Target, the YokH protein from Paenibacillus: MLSLVKNAINGLKKKLEISNDYLYLQDREGNVERYVCKFARPVGDGEIERFIASVGQKIPLDYLDFLKISNGCSLFNHEIYGGENTLFPLDQVEYLYTSVNRSRGYLEIAYISDDTVVIDCNSYSKGEKNYLFVGNSTSSFEDFKSLGCNFETWLYRFITTNGSKYWNW

Starting minibinder, 64 residues: VDELERRMEAFIEQSPEVDDPEAFKEFLKAEVATFTDPDERREVRRLAHLLRQAQVEAALAARR

Modelled complex:
């Protein structure tokens, strides 16, 4: 059986192909507008090995599976007005960890319209399944709220709800 | 809003690299606190994200 990451992304790509690389989504006012998703080249095994060595953390396998499919992506952003739904490319994740963020053991992997998503590598290294956390830019990563899931489950839910911030429901 | 954007740009110019992300976080926390409207607070955080992302992308481009 394919991973949740692969299943979610493959399903999304099929929907985009059917609609000529757009998704038609309804907003709160009943308008139907066009949204776009963009993917990148897969990350190579050598790049992943260098990343792991540079960060010095045990990295979740389901997150690495995503990178092996796409080096980051942008999801469900408005065709004209854009948006800020982004899973970061590997070089940005590495740069943020090694050179910008002071909180040790947290990988900043995504920005979803006002929400920052992080992997808590300490929780993962202890065998915890719920290593994904979320918060906004005025909070320290240590104060972020648990999403109660791993990366593949979060991404699957986000994609299958057409980019809804379901964790705020 | 225009005044806030100008202040953020000025803060970034004084620290052209993200040398102290904790200092920028404290600046942002203080600026957000001056608004009571949740939509305005979210817009302040969004502006800060866009400016930080531009800095990050410039730094990555320079390293390539």
């Amino acid at each position: 059986m394919l991973s949740l990451v692969k299943n979610a992304i493959n399903g999304l790509k099929k929907k985009l192909e059917i609609s000529n690389d757009y998704l038609y989504l309804q907003d709160r006012e009943g308008n139907v507008e066009r949204y776009v998703c963009k993917f990148a080249r897969p990350v190579g095994d050598g790049e992943i090995e260098r990343f792991i060595a540079s960060v010095g953390q045990k990295i979740p396998l389901d997150y690495l599976d995503f990178l092996k499919i796409s080096n980051g992506c942008s999801l469900f952003n408005h065709e004209i007005y854009g948006g800020e739904n982004t899973l970061f490319p590997l070089d940005q994740v590495e740069y943020l960890y090694t050179s910008v963020n002071r909180s040790r053991g947290y990988l900043e992997i995504a920005y979803i319209s006002d929400d920052t998503v992080v992997i808590d590598c300490n929780s993962y290294s202890k065998g915890e399944k719920n290593y994904l956390f979320v918060g906004n830019s005025t909070s320290s990563f240590e104060d972020f709220k648990s999403l109660g899931c791993n990366f593949e489950t979060w991404l699957y839910r986000f994609i299958t709800t057409n980019g809804s911030k379901y964790w705020n429901w | 809003v225009d005044e806030l954007e100008r202040r953020m740009e000025a803060f970034i110019e004084q620290s052209p690299e993200v040398d102290d992300p904790e200092a920028f976080k404290e600046f942002l926390k203080a600026e957000v606190a001056t608004f009571t409207d949740p939509d305005e607070r979210r817009e302040v955080r969004r502006l800060a994200h866009l400016l930080r992302q531009a800095q990050v992308e410039a730094a990555l481009a320079a390293r390539r």

The site centers on a helical stretch of the target bearing D91, Q92, Y95 and V100. Beside it lie strand residues E108, Y111 and N136 and loop residues E84, R102, D114, S137 and T138. The binder meets this surface mainly with helices 2 and 3. All structures and outcomes here come from computation, with nothing measured by experiment.

Every edit is in the binder, and each mutant is compared with the parent sequence, meaning the best design up to that point.

Relative to the parent sequence, is the K29→L, H49→V mutant predicted to bind more tightly or more loosely? Far more loosely. In helix 2, K29 grazes the target's T138, whereas leucine makes no lasting contact. In helix 3, valine keeps H49's contact with the target's Y111 and adds S137, but the binder's R45 loses its salt bridge to D114. That lost charge pair may outweigh the new packing.

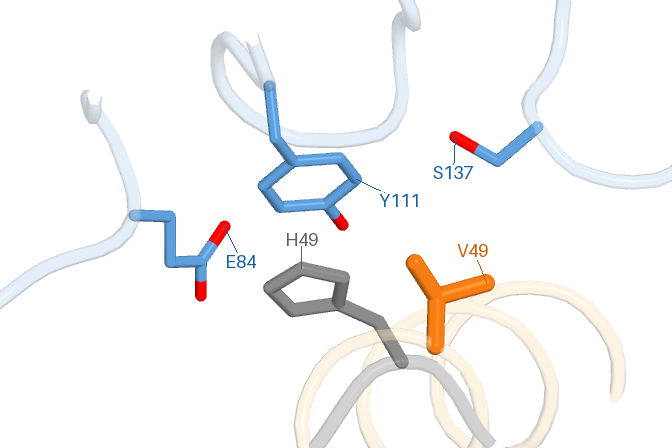
H49→V beside the target's E84, Y111 and S137, with the old side chain in gray, the new one in orange and target residues in blue. In every panel, a dashed line is a polar contact in that particular model; the text follows the consensus of the predictions, so the two can differ.

Weaker or stronger in the model: the binder with P21→A, R45→Y and R52→A? Much weaker, and it cannot be placed reliably on the target. In the parent, P21 of helix 2 rests on the target's V100, while R45 and R52 of helix 3 form salt bridges with D114 and E108. Neither tyrosine nor alanine can pair with an acid this way, a likely source of the loss.

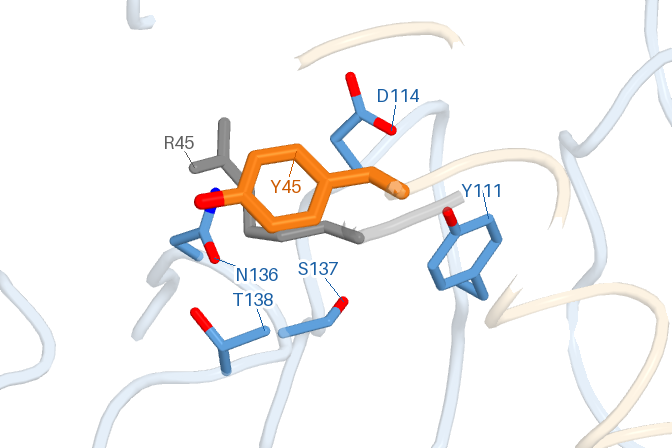
R45→Y with the target's Y111, D114, N136, S137 and T138.

What would you expect P21→L, R45→K and L60→A to do to binding strength, if anything? They are predicted to weaken it greatly. Leucine 21 keeps the target's V100 and adds F141. Lysine retains the D114 salt bridge but drops arginine's contacts with N136 and T138, so charge alone may not suffice there. Alanine 60, in helix 3, still touches the target's D91, Q92 and Y95, though with less bulk. The binder's R46 also loses its salt bridge to E84.

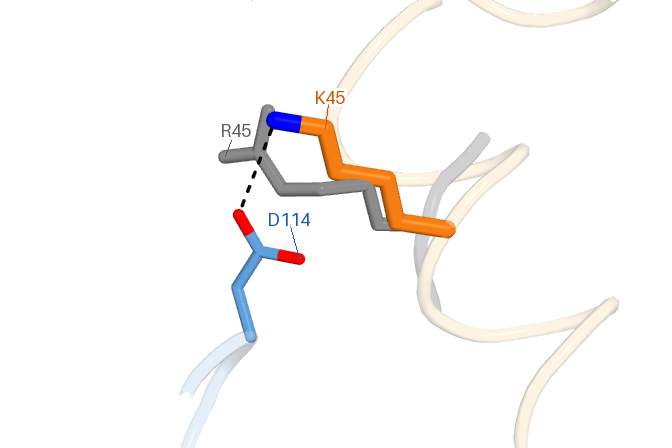
R45→K near the target's D114, with the old binder laid onto the new pose.

Do D20→W, R52→L and L60→K improve predicted recognition of the target? No, it worsens sharply, and no dependable binding mode emerges. The parent's D20, in a loop, only brushes the target's R102. The other edits look more costly: leucine cannot reproduce R52's salt bridge to E108 or its hydrogen bond to N101, and lysine puts a charge where L60 lies against the Y95 ring.

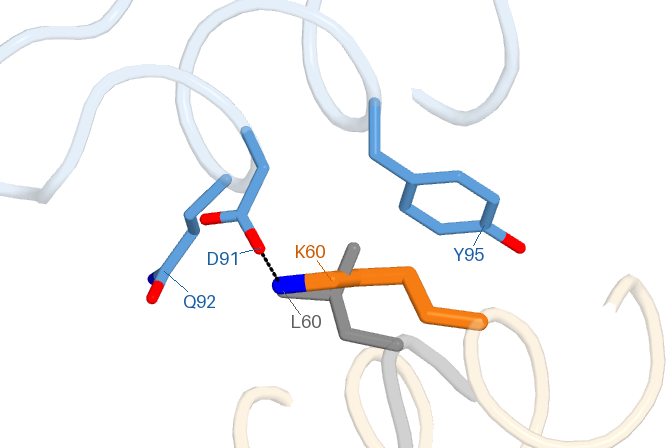
L60→K with the target's D91, Q92 and Y95.

Is the M8→K, A59→G mutant modelled as a tighter or a looser binder? Tighter. Position 8, in helix 1, stays clear of the target. Glycine 59, in helix 3, gives up most of alanine's contact with the target's Y95, while the binder's P21 gains contact with R102. These contacts do not clearly explain the gain. Both edits enter the parent sequence.

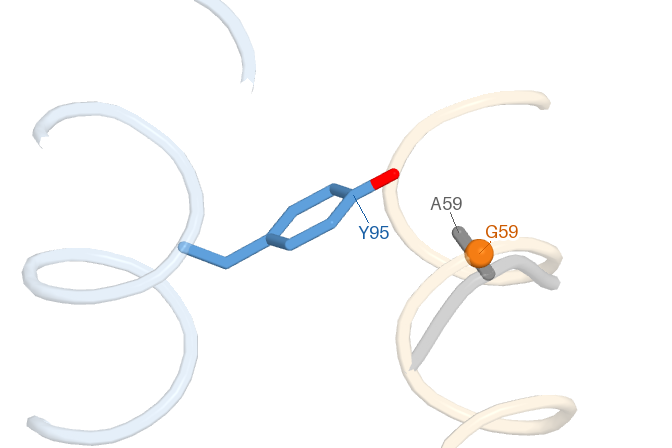
A59→G beside the target's Y95.

With E9→L, E22→V and E57→Q, is predicted binding weaker or stronger? Neither; it is about the same. Position 9 remains off the interface, and valine 22 in helix 2 loses glutamate's faint contact with the target's R102. Glutamine 57 in helix 3 adds a hydrogen bond to the target's Q92, perhaps worth little because water offers similar bonds. The parent sequence stands.

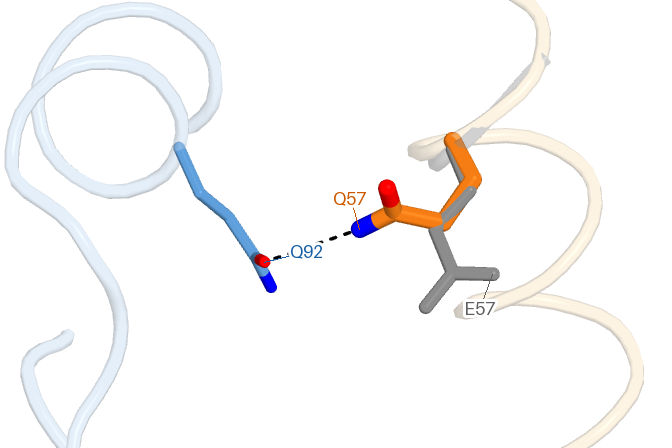
E57→Q beside the target's Q92.

How would you expect V18→I, V44→A and V56→T to affect binding strength? They are predicted to weaken it. Loop residue 18 loses a marginal contact with the target's V100, and position 44 has no steady contact either way. V56, in helix 3, sits against the target's Q92, Y95 and L96. Threonine loses L96, and its hydroxyl may suit this largely nonpolar spot less well than valine's methyl group.

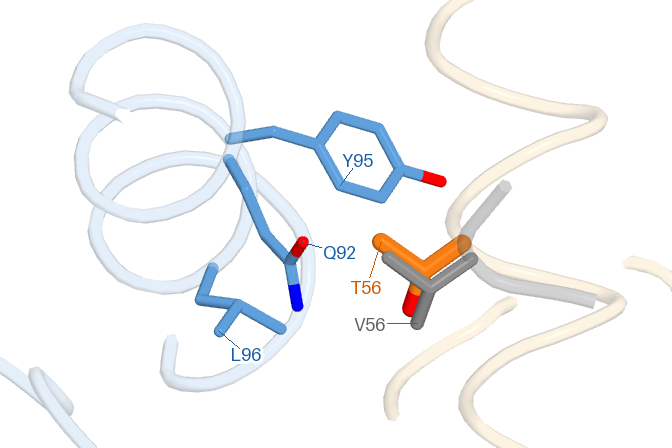
V56→T with the target's Q92, Y95 and L96.

Do E22→V and A23→D confer better recognition in the model? No, recognition worsens. Valine 22 now lies against the target's V100 and R102, and aspartate 23, also in helix 2, makes no steady contact. The binder's K25 trades its hydrogen bond to the S139 backbone for one to N101. E22→V also appeared in a neutral mutant, so A23→D or the combination may be responsible.

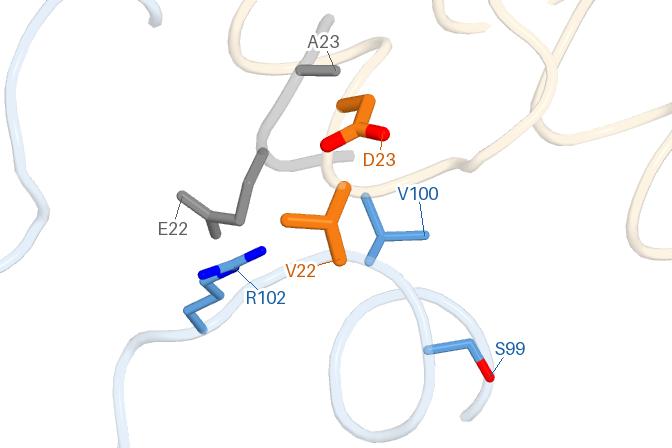
E22→V and A23→D near the target's S99, V100 and R102, with the old binder laid onto the new pose.

Compared with the parent sequence, is the L60→A, R63→Y mutant expected to be tighter or looser? Far looser. Tyrosine 63, near the end of helix 3, keeps arginine's contact with the target's Y95 and adds E94. Alanine 60 has the same neighbors as leucine but offers them much less nonpolar surface. L60→A has accompanied a large loss before, which casts suspicion on it without isolating it.

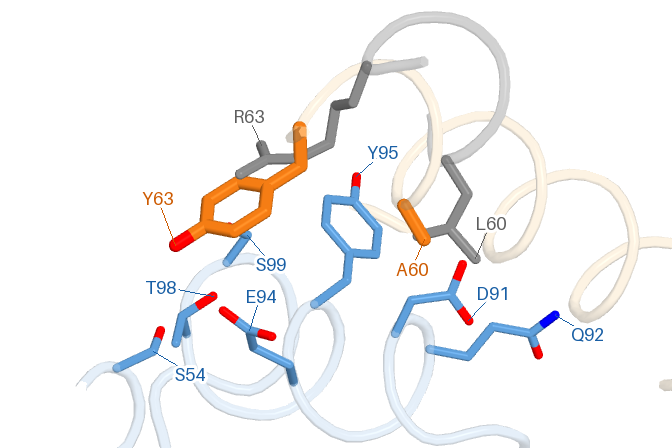
L60→A and R63→Y with target residues including D91, Q92, E94 and Y95.

Weaker or stronger, by prediction: the binder with F11→I, I12→V and K25→W? Stronger. The two helix 1 positions have no steady target contact. In helix 2, K25's hydrogen bond to the target's S139 backbone gives way to a tryptophan spanning V100 and T138, whose methyl groups suit a broad ring. The binder's P21 now reaches Y95 and its E22 forms a backbone hydrogen bond with S99, although its L28 leaves S137 and T138. Tryptophan is the likeliest contributor, and all three edits are carried forward.

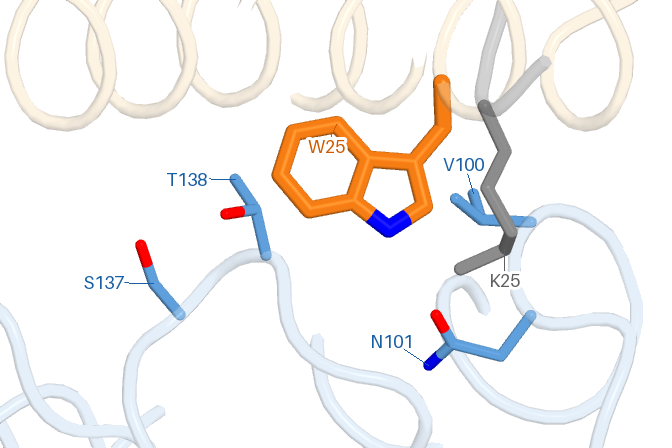
K25→W with the target's V100, N101, S137 and T138, the old binder laid onto the new pose.

What, if anything, would you expect K29→R and Q55→D to do to binding? The prediction is a large weakening. Arginine keeps lysine's contact with the target's T138 and adds a hydrogen bond to its backbone. In helix 3, however, Q55 hydrogen-bonds to the target's Y95, and the shorter aspartate only skims Y95 and V100. The binder's P21 also leaves Y95, and its E22 loses the S99 bond. Together these losses probably exceed the gain.

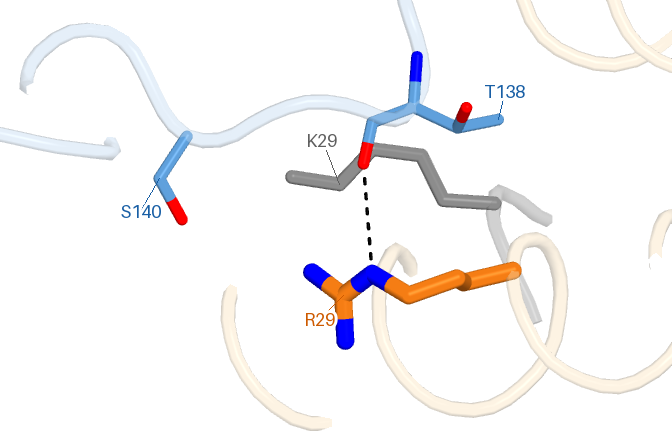
K29→R near the target's T138 and S140, with the old binder laid onto the new pose.

Do P16→K, L50→R and Q53→E improve computed recognition of the target? Yes, it improves. None of the new side chains, at position 16 in helix 1 or 50 and 53 in helix 3, contacts the target steadily. Q53's hydrogen bond to the target's Q92 disappears, as does the salt bridge from the binder's R64 to D91. The binder's E26 gains a salt bridge to R102, but the contacts leave the improvement largely unexplained. The parent sequence takes on all three edits.

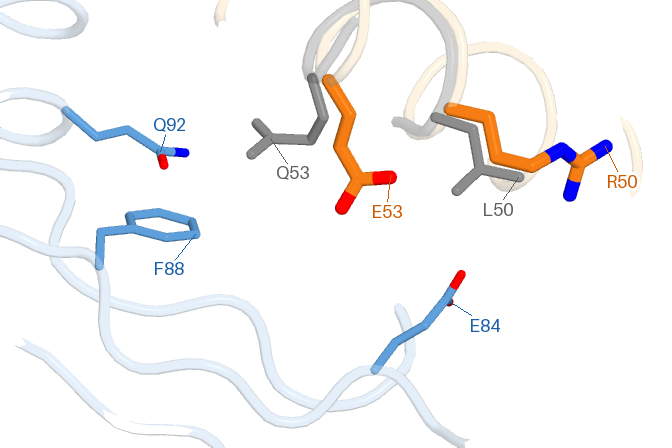
Q53→E and L50→R with the target's E84, F88 and Q92.

Is the E22→V, W25→L, V56→T mutant a tighter or a looser binder in the model? Looser. In this parent E22 has both the backbone bond to the target's S99 and a salt bridge to R102. Valine keeps only the packing against V100 and R102, and the binder's E26 loses its R102 bridge too. Leucine 25 touches V100 but no longer T138, while threonine 56 keeps valine's neighbors, Q92 and Y95. The loosened hold of helix 2 is a plausible cause.

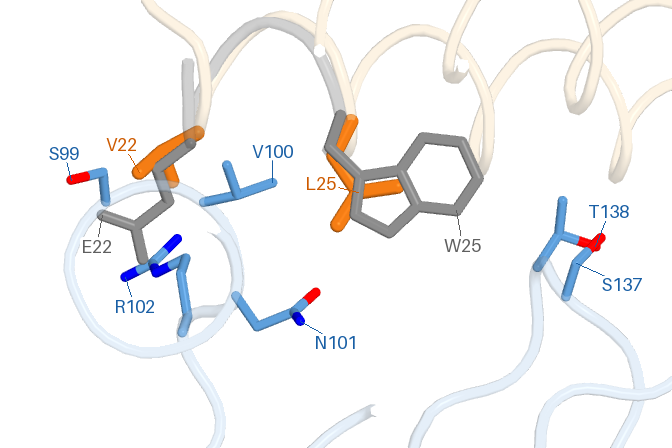
E22→V and W25→L with the target's S99, V100, N101, R102, S137 and T138.

Is the binder with E22→A and W25→L predicted to be weaker or stronger? Much weaker. Alanine makes only glancing contact with the target's S99 and V100, and leucine moves off V100 and T138 onto F141. The salt bridges from the binder's E22 and E26 to R102 vanish. Shrinking both side chains seems to leave helix 2 little to grip this patch with.

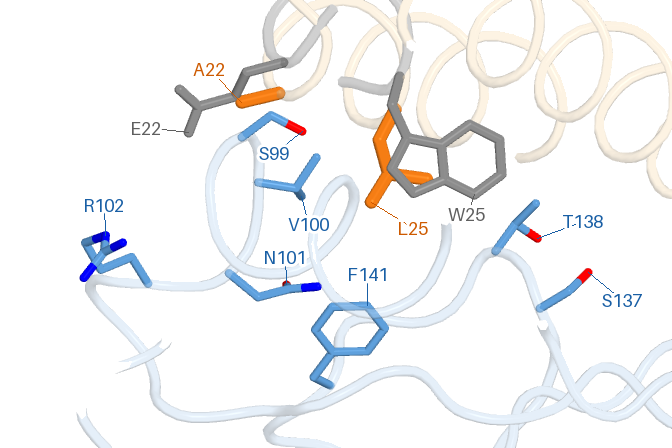
E22→A and W25→L with target residues including S99, V100, R102, T138 and F141.

How would you expect binding to respond to R42→M, R52→M and L60→Y, all in helix 3? It is predicted to weaken greatly, with no trustworthy placement on the target. The parent's R42 hardly reaches the target's D114, so that edit may matter least. Methionine 52 is long but lacks the charge to pair with E108, and tyrosine may be too bulky for leucine's place against D91, Q92 and Y95.

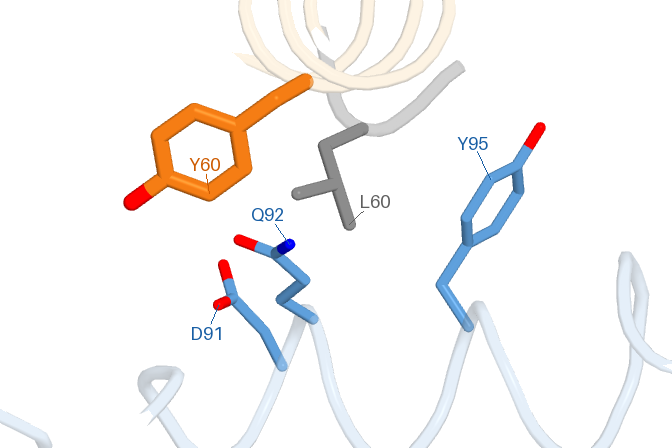
L60→Y with the target's D91, Q92 and Y95, the mutant laid onto the parent's pose.

Do V32→Y and R52→T confer improved recognition in the model? No, recognition falls steeply. Tyrosine 32, in helix 2, touches the target's T138 just as valine does. Threonine 52 gives up the E108 salt bridge and merely brushes L96, and the binder's E22 loses its backbone bond to S99. As with the other uncharged replacements for R52, the missing bridge is the leading suspect.

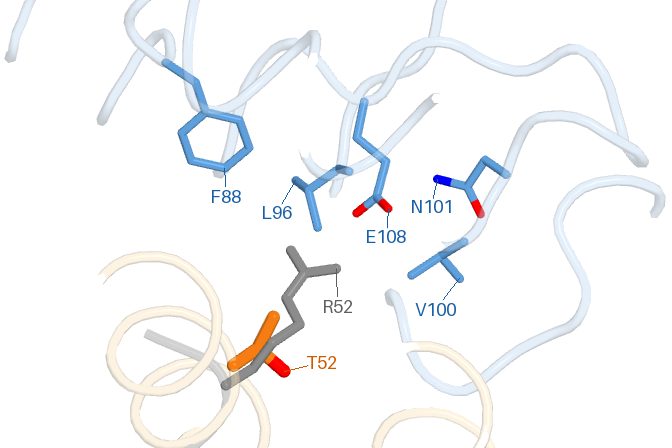
R52→T with the target's F88, L96, V100, N101 and E108.

The best design overall carries M8→K, F11→I, I12→V, P16→K, K25→W, L50→R, Q53→E and A59→G. It is predicted to bind far better than the starting binder, with a confidently modelled interface.

Final sequence: VDELERRKEAIVEQSKEVDDPEAFWEFLKAEVATFTDPDERREVRRLAHRLREAQVEAGLAARR

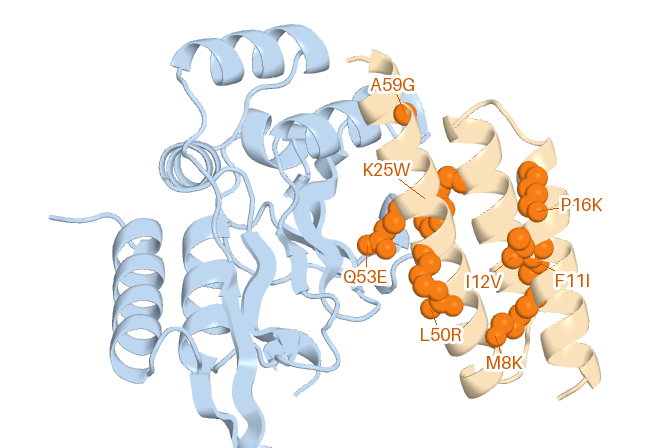
The final complex, with the target in pale blue, the binder in pale orange and side chains that differ from the start as orange spheres.

Since edits always came in groups, what this target wants from any one position is an inference. Along helix 3, the predictions favor arginine at binder positions 45 and 52, facing the target's D114 and E108, with R46 pairing with E84 and H49 resting on Y111. Around the target's Y95 they favor medium-sized nonpolar side chains at 56 and 60, with Q55 supplying a hydrogen bond and R63 lying against the ring. On helix 2 they favor a large aromatic at 25, spanning the target's V100 and T138, and glutamates at 22 and 26 for R102.

The predictions argue against removing the charge at 52, replacing R45 even with lysine, or making position 60 smaller, bulkier or charged. They also disfavor threonine at 56, aspartate at 55, and shrinking 22 and 25 together. An added contact is no assurance of better predicted binding, especially when an existing salt bridge or backbone hydrogen bond is lost along the way.